# A nanobody against a Litorimonas diphosphokinase

A leucine on one of the target's surface helices is the landmark of this site, and the starting nanobody surrounds it with side chains from both its loops and its framework. The target is 2-amino-4-hydroxy-6-hydroxymethyldihydropteridine diphosphokinase from Litorimonas, an enzyme of folate biosynthesis. The structures and binding outcomes described here are all computed predictions, and none has been measured.

Target sequence: MNKKMNVAYIALGGNLSNPETTFCQAVAEMRRSEIEIIGVSSLWHSPAWPPELGHPDYVNAALKVETSLTAKNLLSRLHALEALLGRKRSVLNAPRALDLDIIDFAGEVEVNSPILPHPRAHLRAFVLLPIWEIESTWTHPTLHKTSVELLSELPSEDVLDHAVIKRHWLDS

Starting nanobody (VHH): QVQLVESGGGLVQAGGSLRLSCAASGFTFSILVEAWYRQAPGKEREWVAAIWSSGGKTKYADSVKGRFTISRDNAKNTVYLQMNSLKPEDTAVYYCYVLSRDSYWGQGTQVTVSA

In silico complex, binder last:
């Protein structure tokens, strides 16, 4: 009845040919697991660099969720989804079907398991841009900077190469 | 309907100045960063300057630092590029660029700097 609900931000990533389909499947499983989606970003990507090497582009998104799960239980659930929906081979640099990361869980700061906020989110345009899109007032729990402030500290060309490829990918 | 309308290009002698304008309209989502790029004949398009929506933070390519200034008039929703001490190497088509959720490009304005 009076469950405590925590707001969290989850980053999604993949560089296989069908990341949209995999992301939709991940969201469907989250909804069955007491994870309510209350915000969803567009699909974002940047061109592979250098372009002549032919590496697949990454596709990224972010979710704003509400959940009664703890950060530890949420992380365990996300790892199970990665295993279920992504082929986890031991091949280095292989394309990945699905990466799921907790970026921020209720503004909590944890130094062990899970590490909160995500220790590298502030350095990653592909994380910050989707979060900016769904919550422009989001503030990093330990740096106390907005996504725009963090993005402006990155090399401008690294941010300017990103673009939305699809806005409305989650219909259910 | 997003529109970026550039103006202010033209022919100028070396050492002269020009001010480029980019009027932006039709955005339904927040603008993150606005920028100028340029493309000289036979060369790749290159980044010149950027201005960020938060705090008005500005950044410049090394080739134009100290000579070019990017600025924004929020009331007019217009970005400017003040180009001083122009050199023949600055001859290019200059493009306005906006990153919001999508990337938007202007049609470009020609800047020609004669010796």
């Amino acid at each position: 009845m009076n469950k405590k609900m925590n707001v969290a931000y989850i980053a999604l990533g993949g560089n296989l040919s069908n990341p949209e389909t995999t992301f939709c499947q991940a969201v469907a499983e989250m909804r069955r697991s007491e994870i309510e989606i209350i915000g969803v970003s567009s699909l974002w990507h940047s061109p592979a660099w250098p372009p002549e090497l032919g590496h697949p582009d990454y596709v990224n998104a972010a979710l704003k969720v509400e959940t009664s799960l703890t950060a530890k239980n949420l992380l365990s659930r996300l790892h199970a989804l990665e295993a279920l929906l992504g082929r986890k081979r031991s091949v280095l640099n292989a394309p990945r079907a699905l990466d799921l990361d907790i970026i921020d869980f209720a503004g909590e700061v944890e130094v062990n398991s899970p590490i909160l906020p995500h220790p590298r989110a502030h350095l990653r345009a592909f994380v910050l841009l989707p979060i900016w899109e769904i919550e422009s007032t989001w503030t990093h729990p330990t740096l106390h900077k907005t996504s725009v402030e963090l993005l402006s500290e990155l090399p401008s060309e690294d941010v300017l190469d990103h673009a939305v490829i699809k806005r409305h990918w989650l219909d259910s | 309907q997003v529109q970026l309308v550039e103006s202010g290009g033209g022919l100028v002698q070396a050492g002269g100045s020009l001010r480029l304008s980019c009027a932006a309209s039709g955005f339904t989502f927040s603008i993150l960063v606005e920028a100028w790029y340029r493309q000289a004949p036979g060369k790749e398009r290159e980044w010149v300057a950027a201005i960020w929506s938060s705090g008005g933070k500005t950044k410049y390519a090394d080739s134009v630092k100290g000579r070019f200034t990017i600025s924004r008039d929020n009331a007019k929703n217009t970005v400017y590029l003040q180009m001083n001490s122009l050199k023949p190497e600055d001859t290019a088509v200059y493009y306005c660029y906006v990153l919001s959720r999508d990337s938007y490009w202007g049609q470009g304005t020609q800047v020609t700097v004669s010796a």

Numbering runs sequentially along each chain and follows no antibody scheme. The landmark is the target's Leu160, contacted by the binder's Val33, Ala35, Tyr37, Trp47 and Tyr97. CDR1 also reaches the target's Trp132, CDR2 lies along the helix carrying Val148 and Ser152, and CDR3 meets the charged residues Glu133 and Arg167.

Each candidate adds mutations, chosen by a script, to the baseline, meaning the best design up to that point. All mutations are in the binder.

## The rim at Trp132, Ser152 and Arg167

S30P, in CDR1, is predicted to be tolerated, performing about as well as the baseline. The binder's Ser30 only grazes the target's Trp132, and proline does the same. Proline restricts the backbone and removes a hydroxyl, but little at the interface seems to depend on either. The starting design remains the baseline.

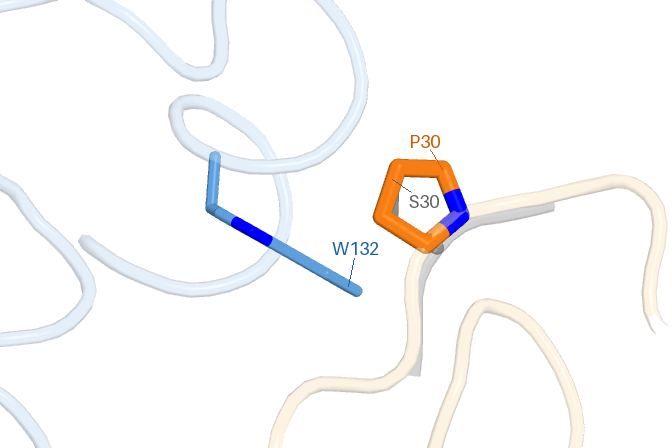
S30P beside Trp132, with the old side chain in gray, the new one in orange and the target's residues in blue. Only one of the repeated predictions is pictured each time, with dashes for its possible hydrogen bonds; the description keeps to bonds found in a majority of the models.

K57Y/S100E gives a large predicted loss. In CDR2, Lys57 hydrogen-bonds to the backbone of the target's Ser152, whereas tyrosine merely rests against that residue. In CDR3, Ser100 brushes the target's Trp44 and Trp132, and its glutamate replacement forms a salt bridge with Arg167. The binder's Arg101 also gains contact with the target's Val164, while Leu99 loses Val159. Lysine suits exposed backbone carbonyls near a helix end, so the missing hydrogen bond is a plausible cost, although the two mutations cannot be separated.

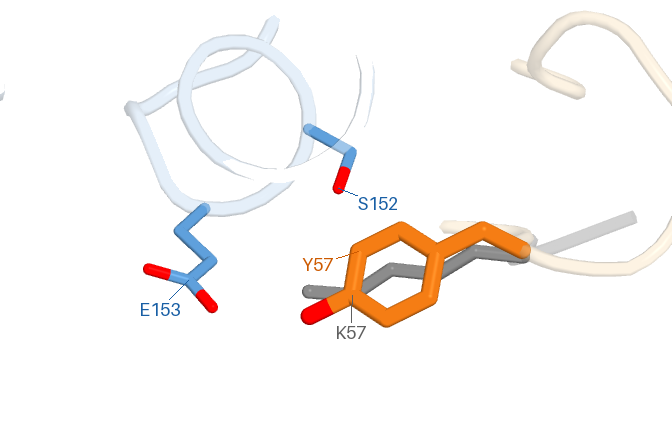
K57Y with the target's Ser152 and Glu153.

With S100H/R101L, both in CDR3, the modelled interface deteriorates. His100 makes firmer contact with the target's Trp132 than serine does. Leu101 keeps arginine's contacts with Glu133 and Arg167 and its backbone hydrogen bond to Val164, and adds side-chain contact with Trp44 and Val164. It removes a close approach of like charges at Arg167, but also the salt bridge to Glu133. Meanwhile the binder's Phe29 loses Trp132 and Glu133. The added nonpolar contact apparently fails to repay these losses.

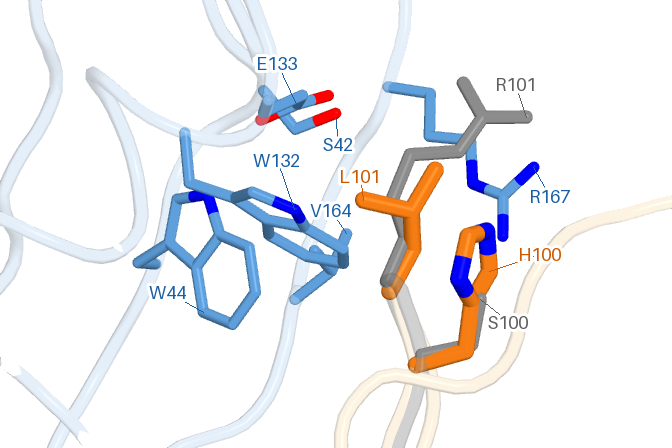
S100H/R101L among the target's Trp44, Trp132, Glu133, Val164 and Arg167.

## The hydrophobic surface from Val148 to Leu160

The CDR1 candidate L32K/V33Y is a far poorer predicted binder, and it cannot be placed reliably on the target. In the baseline, Leu32 sits against the target's Trp132, Val148 and Leu151, and Val33 touches Leu160. Lysine would bring a charge into a nonpolar patch, and tyrosine would need much more room than valine. Either could be responsible.

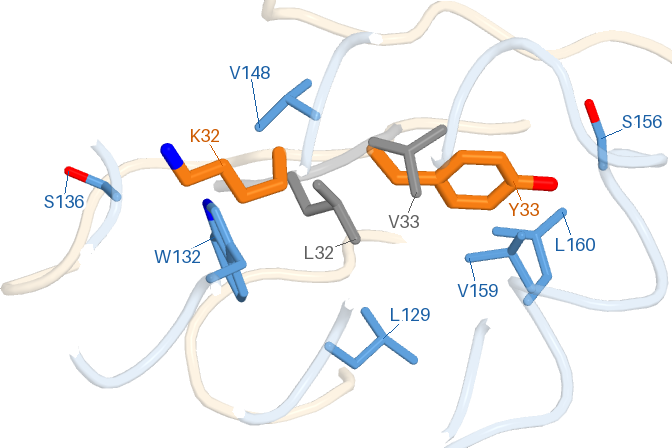
L32K/V33Y laid onto the baseline's pose, near the target's Trp132, Val148 and Leu160.

W52S/S54M, in CDR2, underperforms severely in silico and yields no dependable binding mode. The baseline's Trp52 spreads its indole over the target's Leu151, Ser152 and Val159, while Ser54 touches Val148. Serine cannot cover the same surface, which makes the loss of the ring a likely cause, though the methionine's share is unknown.

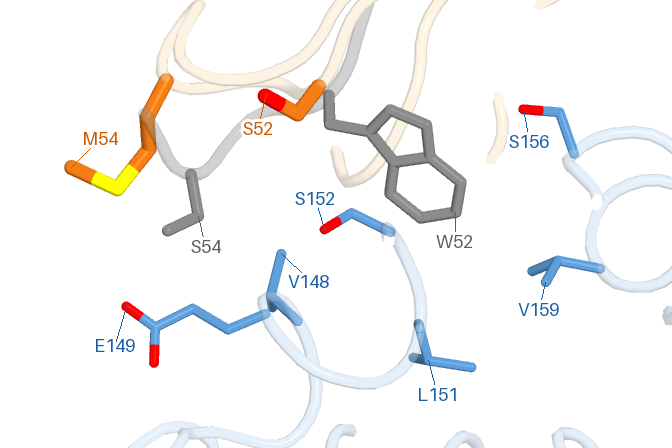
W52S/S54M superimposed on the baseline's pose, with the target's Val148, Leu151, Ser152 and Val159.

V33M/Y97L is predicted to be damaging. Both new side chains still touch the target's Leu160, but leucine lacks the hydroxyl with which Tyr97, at the base of CDR3, bonds to the Leu160 backbone. Elsewhere, the binder's Trp47 loses the target's Ser156, Leu99 loses Val159, and Arg101 loses its backbone bond to Val164. Tyrosine offers a nonpolar face and a hydrogen bond together, which may explain the loss, but the longer methionine could also disturb the fit.

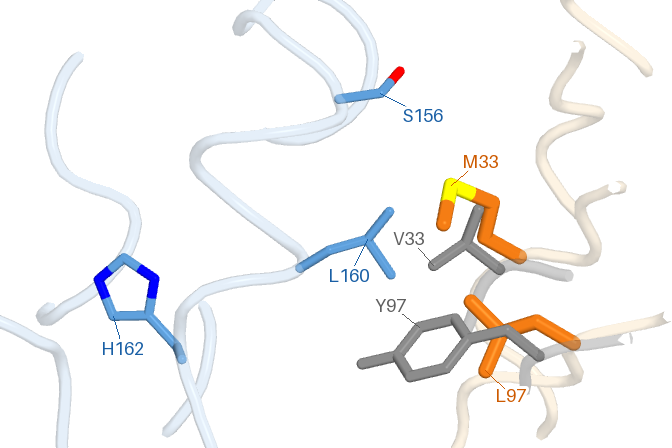
V33M/Y97L around the target's Ser156, Leu160 and His162.

## CDR1 and CDR2 beside Trp132 and Val148

F29Y, in CDR1, makes a poorer predicted binder. Phe29 lies against the target's Trp132 and Glu133, whereas tyrosine holds no lasting contact with the target. The Leu99 contact with the target's Val159 and the Arg101 backbone bond to Val164 also disappear. Since only a hydroxyl is added, the fit here appears to be quite specific.

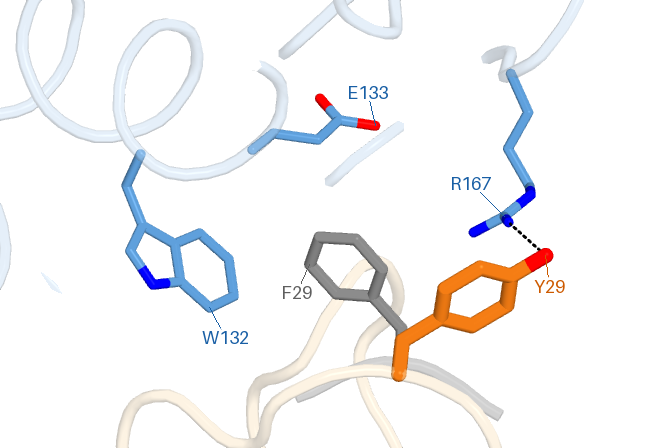
F29Y near the target's Trp132, Glu133 and Arg167.

For F29H/L99V, the predicted loss is large. Histidine, smaller and more polar than phenylalanine, fails to settle against the target. In CDR3, Leu99 reaches the target's Val159, but the shorter valine only skims Leu160. The binder's Trp52 gains a hydrogen bond to Ser156, while Lys59 loses its bond to the Leu154 backbone and Arg101 loses some contact with Glu133 and its bond to Val164. Changes this widespread suggest a shift in how the nanobody sits, to which both mutations may contribute.

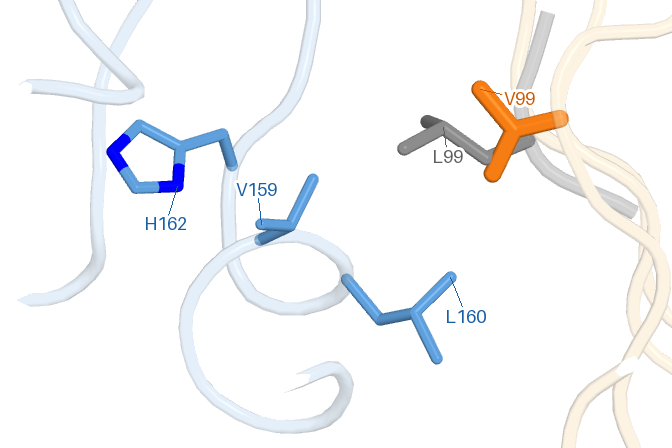
L99V with the target's Val159, Leu160 and His162.

S53F, in CDR2, underperforms in silico. Ser53 is in marginal contact with the target's Val148, and phenylalanine finds no stable partner on the target. The ring seems to add nonpolar bulk without a use for it, but the contacts do little to explain the loss.

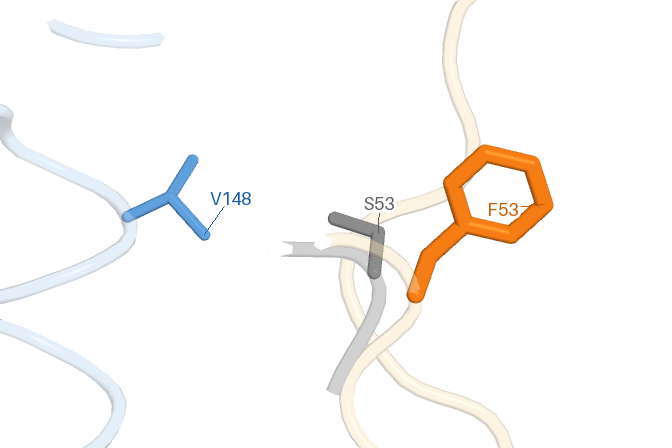
S53F beside the target's Val148.

F29I leads to a predicted loss. Isoleucine does not keep phenylalanine's contacts with the target's Trp132 and Glu133, and the binder's links to Val159 through Leu99 and to Val164 through Arg101 are again lost. Neither a branched aliphatic group nor the more polar rings reproduce the contact, suggesting that both a flat shape and a nonpolar character matter here.

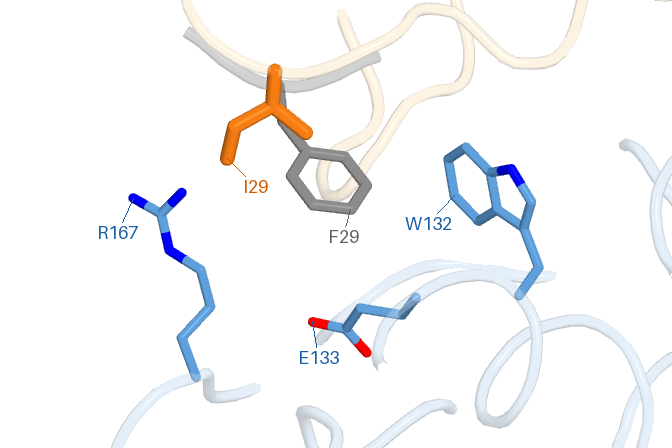
F29I with the target's Trp132, Glu133 and Arg167.

The CDR2 pair W52N/G55I is predicted to be severely damaging, leaving the nanobody's position on the target uncertain. Asparagine is too small and polar to stand in for Trp52 over the target's Leu151, Ser152 and Val159. Gly55 has no persistent target contact to lose, although isoleucine could alter the loop's shape. The loss of tryptophan, shared with W52S/S54M, is the simpler explanation.

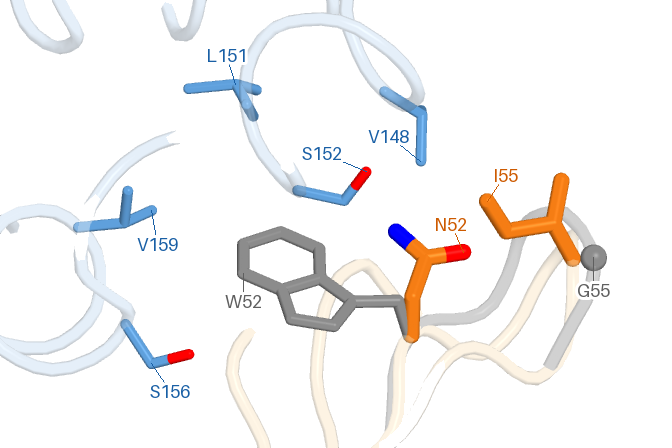
W52N/G55I overlaid on the baseline's pose, near the target's Val148, Leu151, Ser152 and Val159.

## The Arg167 and Val148 flanks

With D102G, in CDR3, the modelled interface improves. Asp102 forms a salt bridge with the target's Arg167, while glycine only brushes Val164. The binder also loses the Leu99 contact with Val159 and the Arg101 backbone bond to Val164, so the contacts do not explain the gain. Glycine may let the loop adopt a more comfortable conformation, and exposed salt bridges often contribute little. Because those two neighbouring contacts also vanish in several poorer candidates, their loss alone is a weak guide to outcome. D102G is carried forward into the baseline.

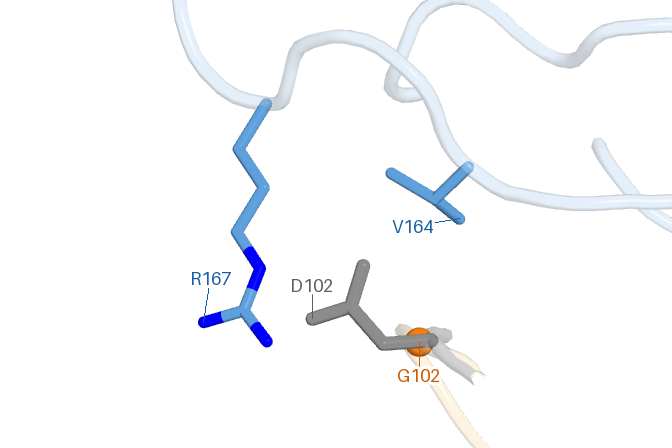
D102G next to the target's Val164 and Arg167.

Against this baseline, S54W is a poorer predicted binder. Ser54 in CDR2 touches the target's Val148, and tryptophan extends the contact to Glu149. The broader contact does not account for the loss, though a bulky, rigid ring may be awkward to accommodate at this loop tip.

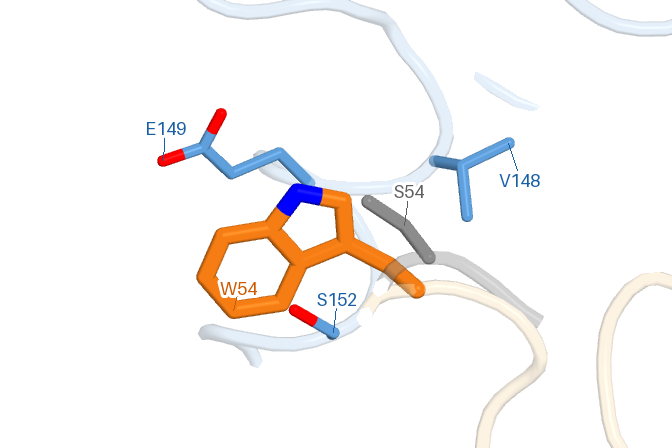
S54W against the target's Val148, Glu149 and Ser152.

F29L/R101H produces a predicted loss. Leu29 gives up phenylalanine's place on the target's Trp132 and Glu133 and just skims Arg167. In this baseline, Arg101 contacts Glu133 and Arg167, forming a salt bridge with the first and a hydrogen bond from its own backbone to the second. Histidine keeps that hydrogen bond and lies against Trp132 and Glu133, but makes no salt bridge. Both changes echo earlier losses, and neither can be singled out.

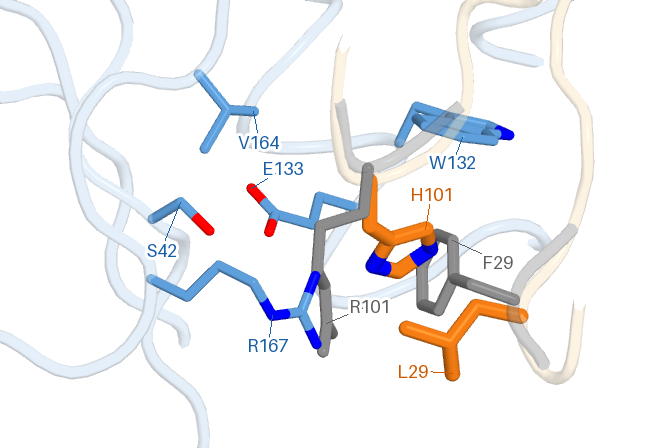
F29L/R101H with the target's Trp132, Glu133, Val164 and Arg167.

S103Y, in CDR3, causes the modelled interface to deteriorate sharply. Ser103 lightly touches the target's His162 and Ala163, and tyrosine makes fuller contact with Ala163. That change gives no clear reason for so large a loss. The ring may crowd the way CDR3 approaches the target's strand.

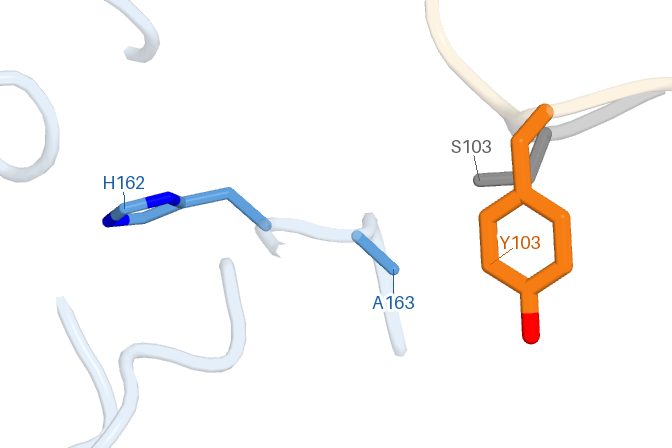
S103Y beside the target's His162 and Ala163.

## Leu32 and the CDR2 tip

L32S brings a large predicted loss, with no reliable placement of the nanobody. Serine is too short and polar to span the target's Trp132, Val148 and Leu151 as leucine does. This mutation stands alone, so it is direct evidence that the modelled complex depends on Leu32, probably as a hydrophobic anchor between the target's helices.

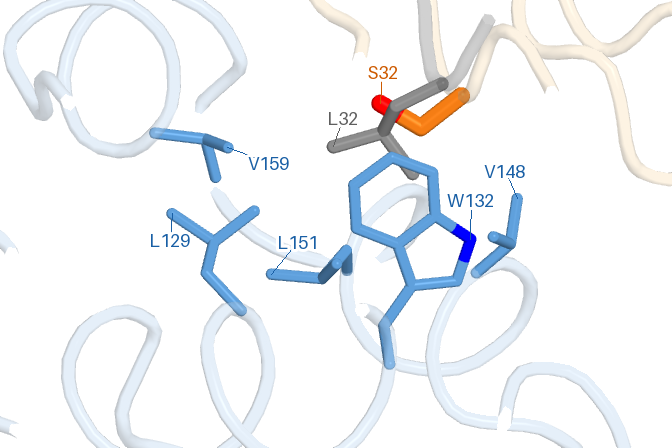
L32S among the target's Leu129, Trp132, Val148 and Leu151.

L32G/S54D underperforms by a wide margin in silico, and its binding mode is likewise unresolved. Glycine removes the side chain that meets the target's Trp132, Val148 and Leu151. Aspartate replaces the serine at Val148 with a short, charged group. Given the L32S result, losing leucine is probably enough to explain the outcome, so little can be concluded about Asp54.

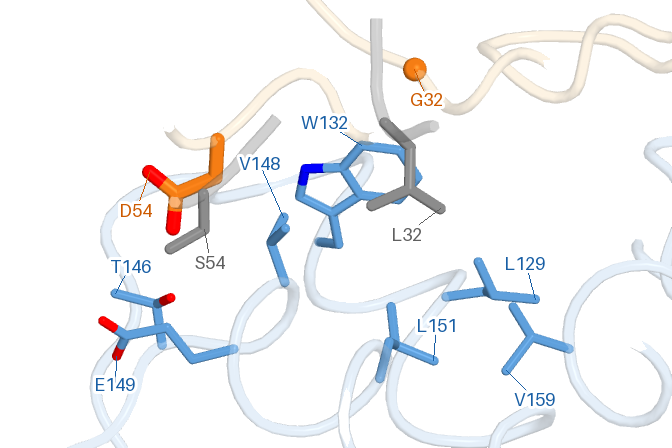
L32G/S54D near the target's Trp132, Val148, Glu149 and Leu151.

S54E/G55I, in CDR2, is predicted to be advantageous. Glu54 keeps serine's contact with the target's Val148, and Ile55 lies against Val148 and Glu149, where glycine has no steady contact. The binder's Leu99 also regains Val159. Extra nonpolar cover for Val148 is a plausible source of the gain, but neither mutation is tested alone. The presence of Ile55 here strengthens the suspicion that losing Trp52 drives the W52N/G55I result. Both mutations join the baseline.

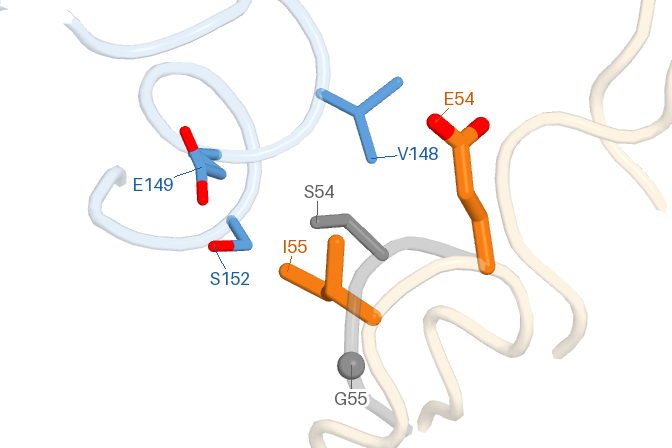
S54E/G55I against the target's Val148, Glu149 and Ser152.

## The whole interface

The best design overall is S54E/G55I/D102G. It is a far better predicted binder than the starting nanobody, and its interface is modelled with confidence.

Final nanobody: QVQLVESGGGLVQAGGSLRLSCAASGFTFSILVEAWYRQAPGKEREWVAAIWSEIGKTKYADSVKGRFTISRDNAKNTVYLQMNSLKPEDTAVYYCYVLSRGSYWGQGTQVTVSA

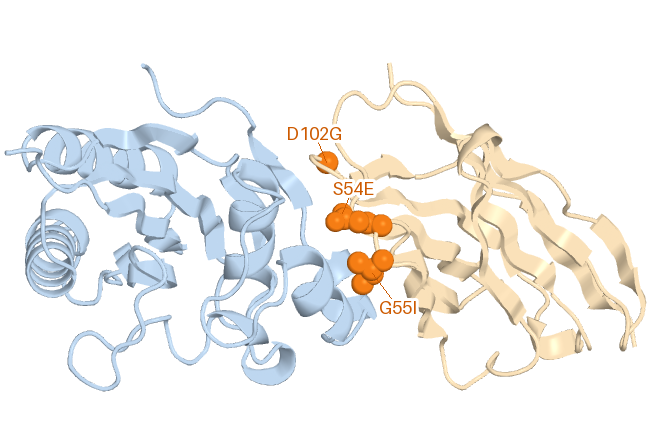
The final complex, with the target in pale blue, the binder in pale orange and the side chains that differ from the start as orange spheres.

The predictions favor a hydrophobic centre with closely fitted side chains. The target's Trp132, Val148 and Leu151 call for leucine at binder position 32, and Trp132 and Glu133 for phenylalanine at 29. These preferences are supported by single mutations. Paired mutations suggest keeping the broad ring of Trp52 over Leu151 and Ser152. The target's Leu160 stays enclosed by the binder's Val33, Ala35, Tyr37, Tyr97 and Leu99, with Tyr97 also bonding to its backbone.

At the rim, the favored design uses Lys57 and Lys59 to hydrogen-bond to the target's backbone at Ser152 and Leu154, and Arg101 to pair with Glu133. The target's Arg167 forms hydrogen bonds with the binder's Tyr104 and the Arg101 backbone, and glycine is preferred over an acidic partner for it at position 102. Glu54 and Ile55 together suit the surface at Val148 and Glu149, and position 30 tolerates proline.

The predictions argue against small or charged residues at 32, small polar residues at 52, even conservative replacements of Phe29, and bulky aromatics in place of the serines at 53, 54 and 103. On this target, an added contact or salt bridge does not by itself signal better predicted binding.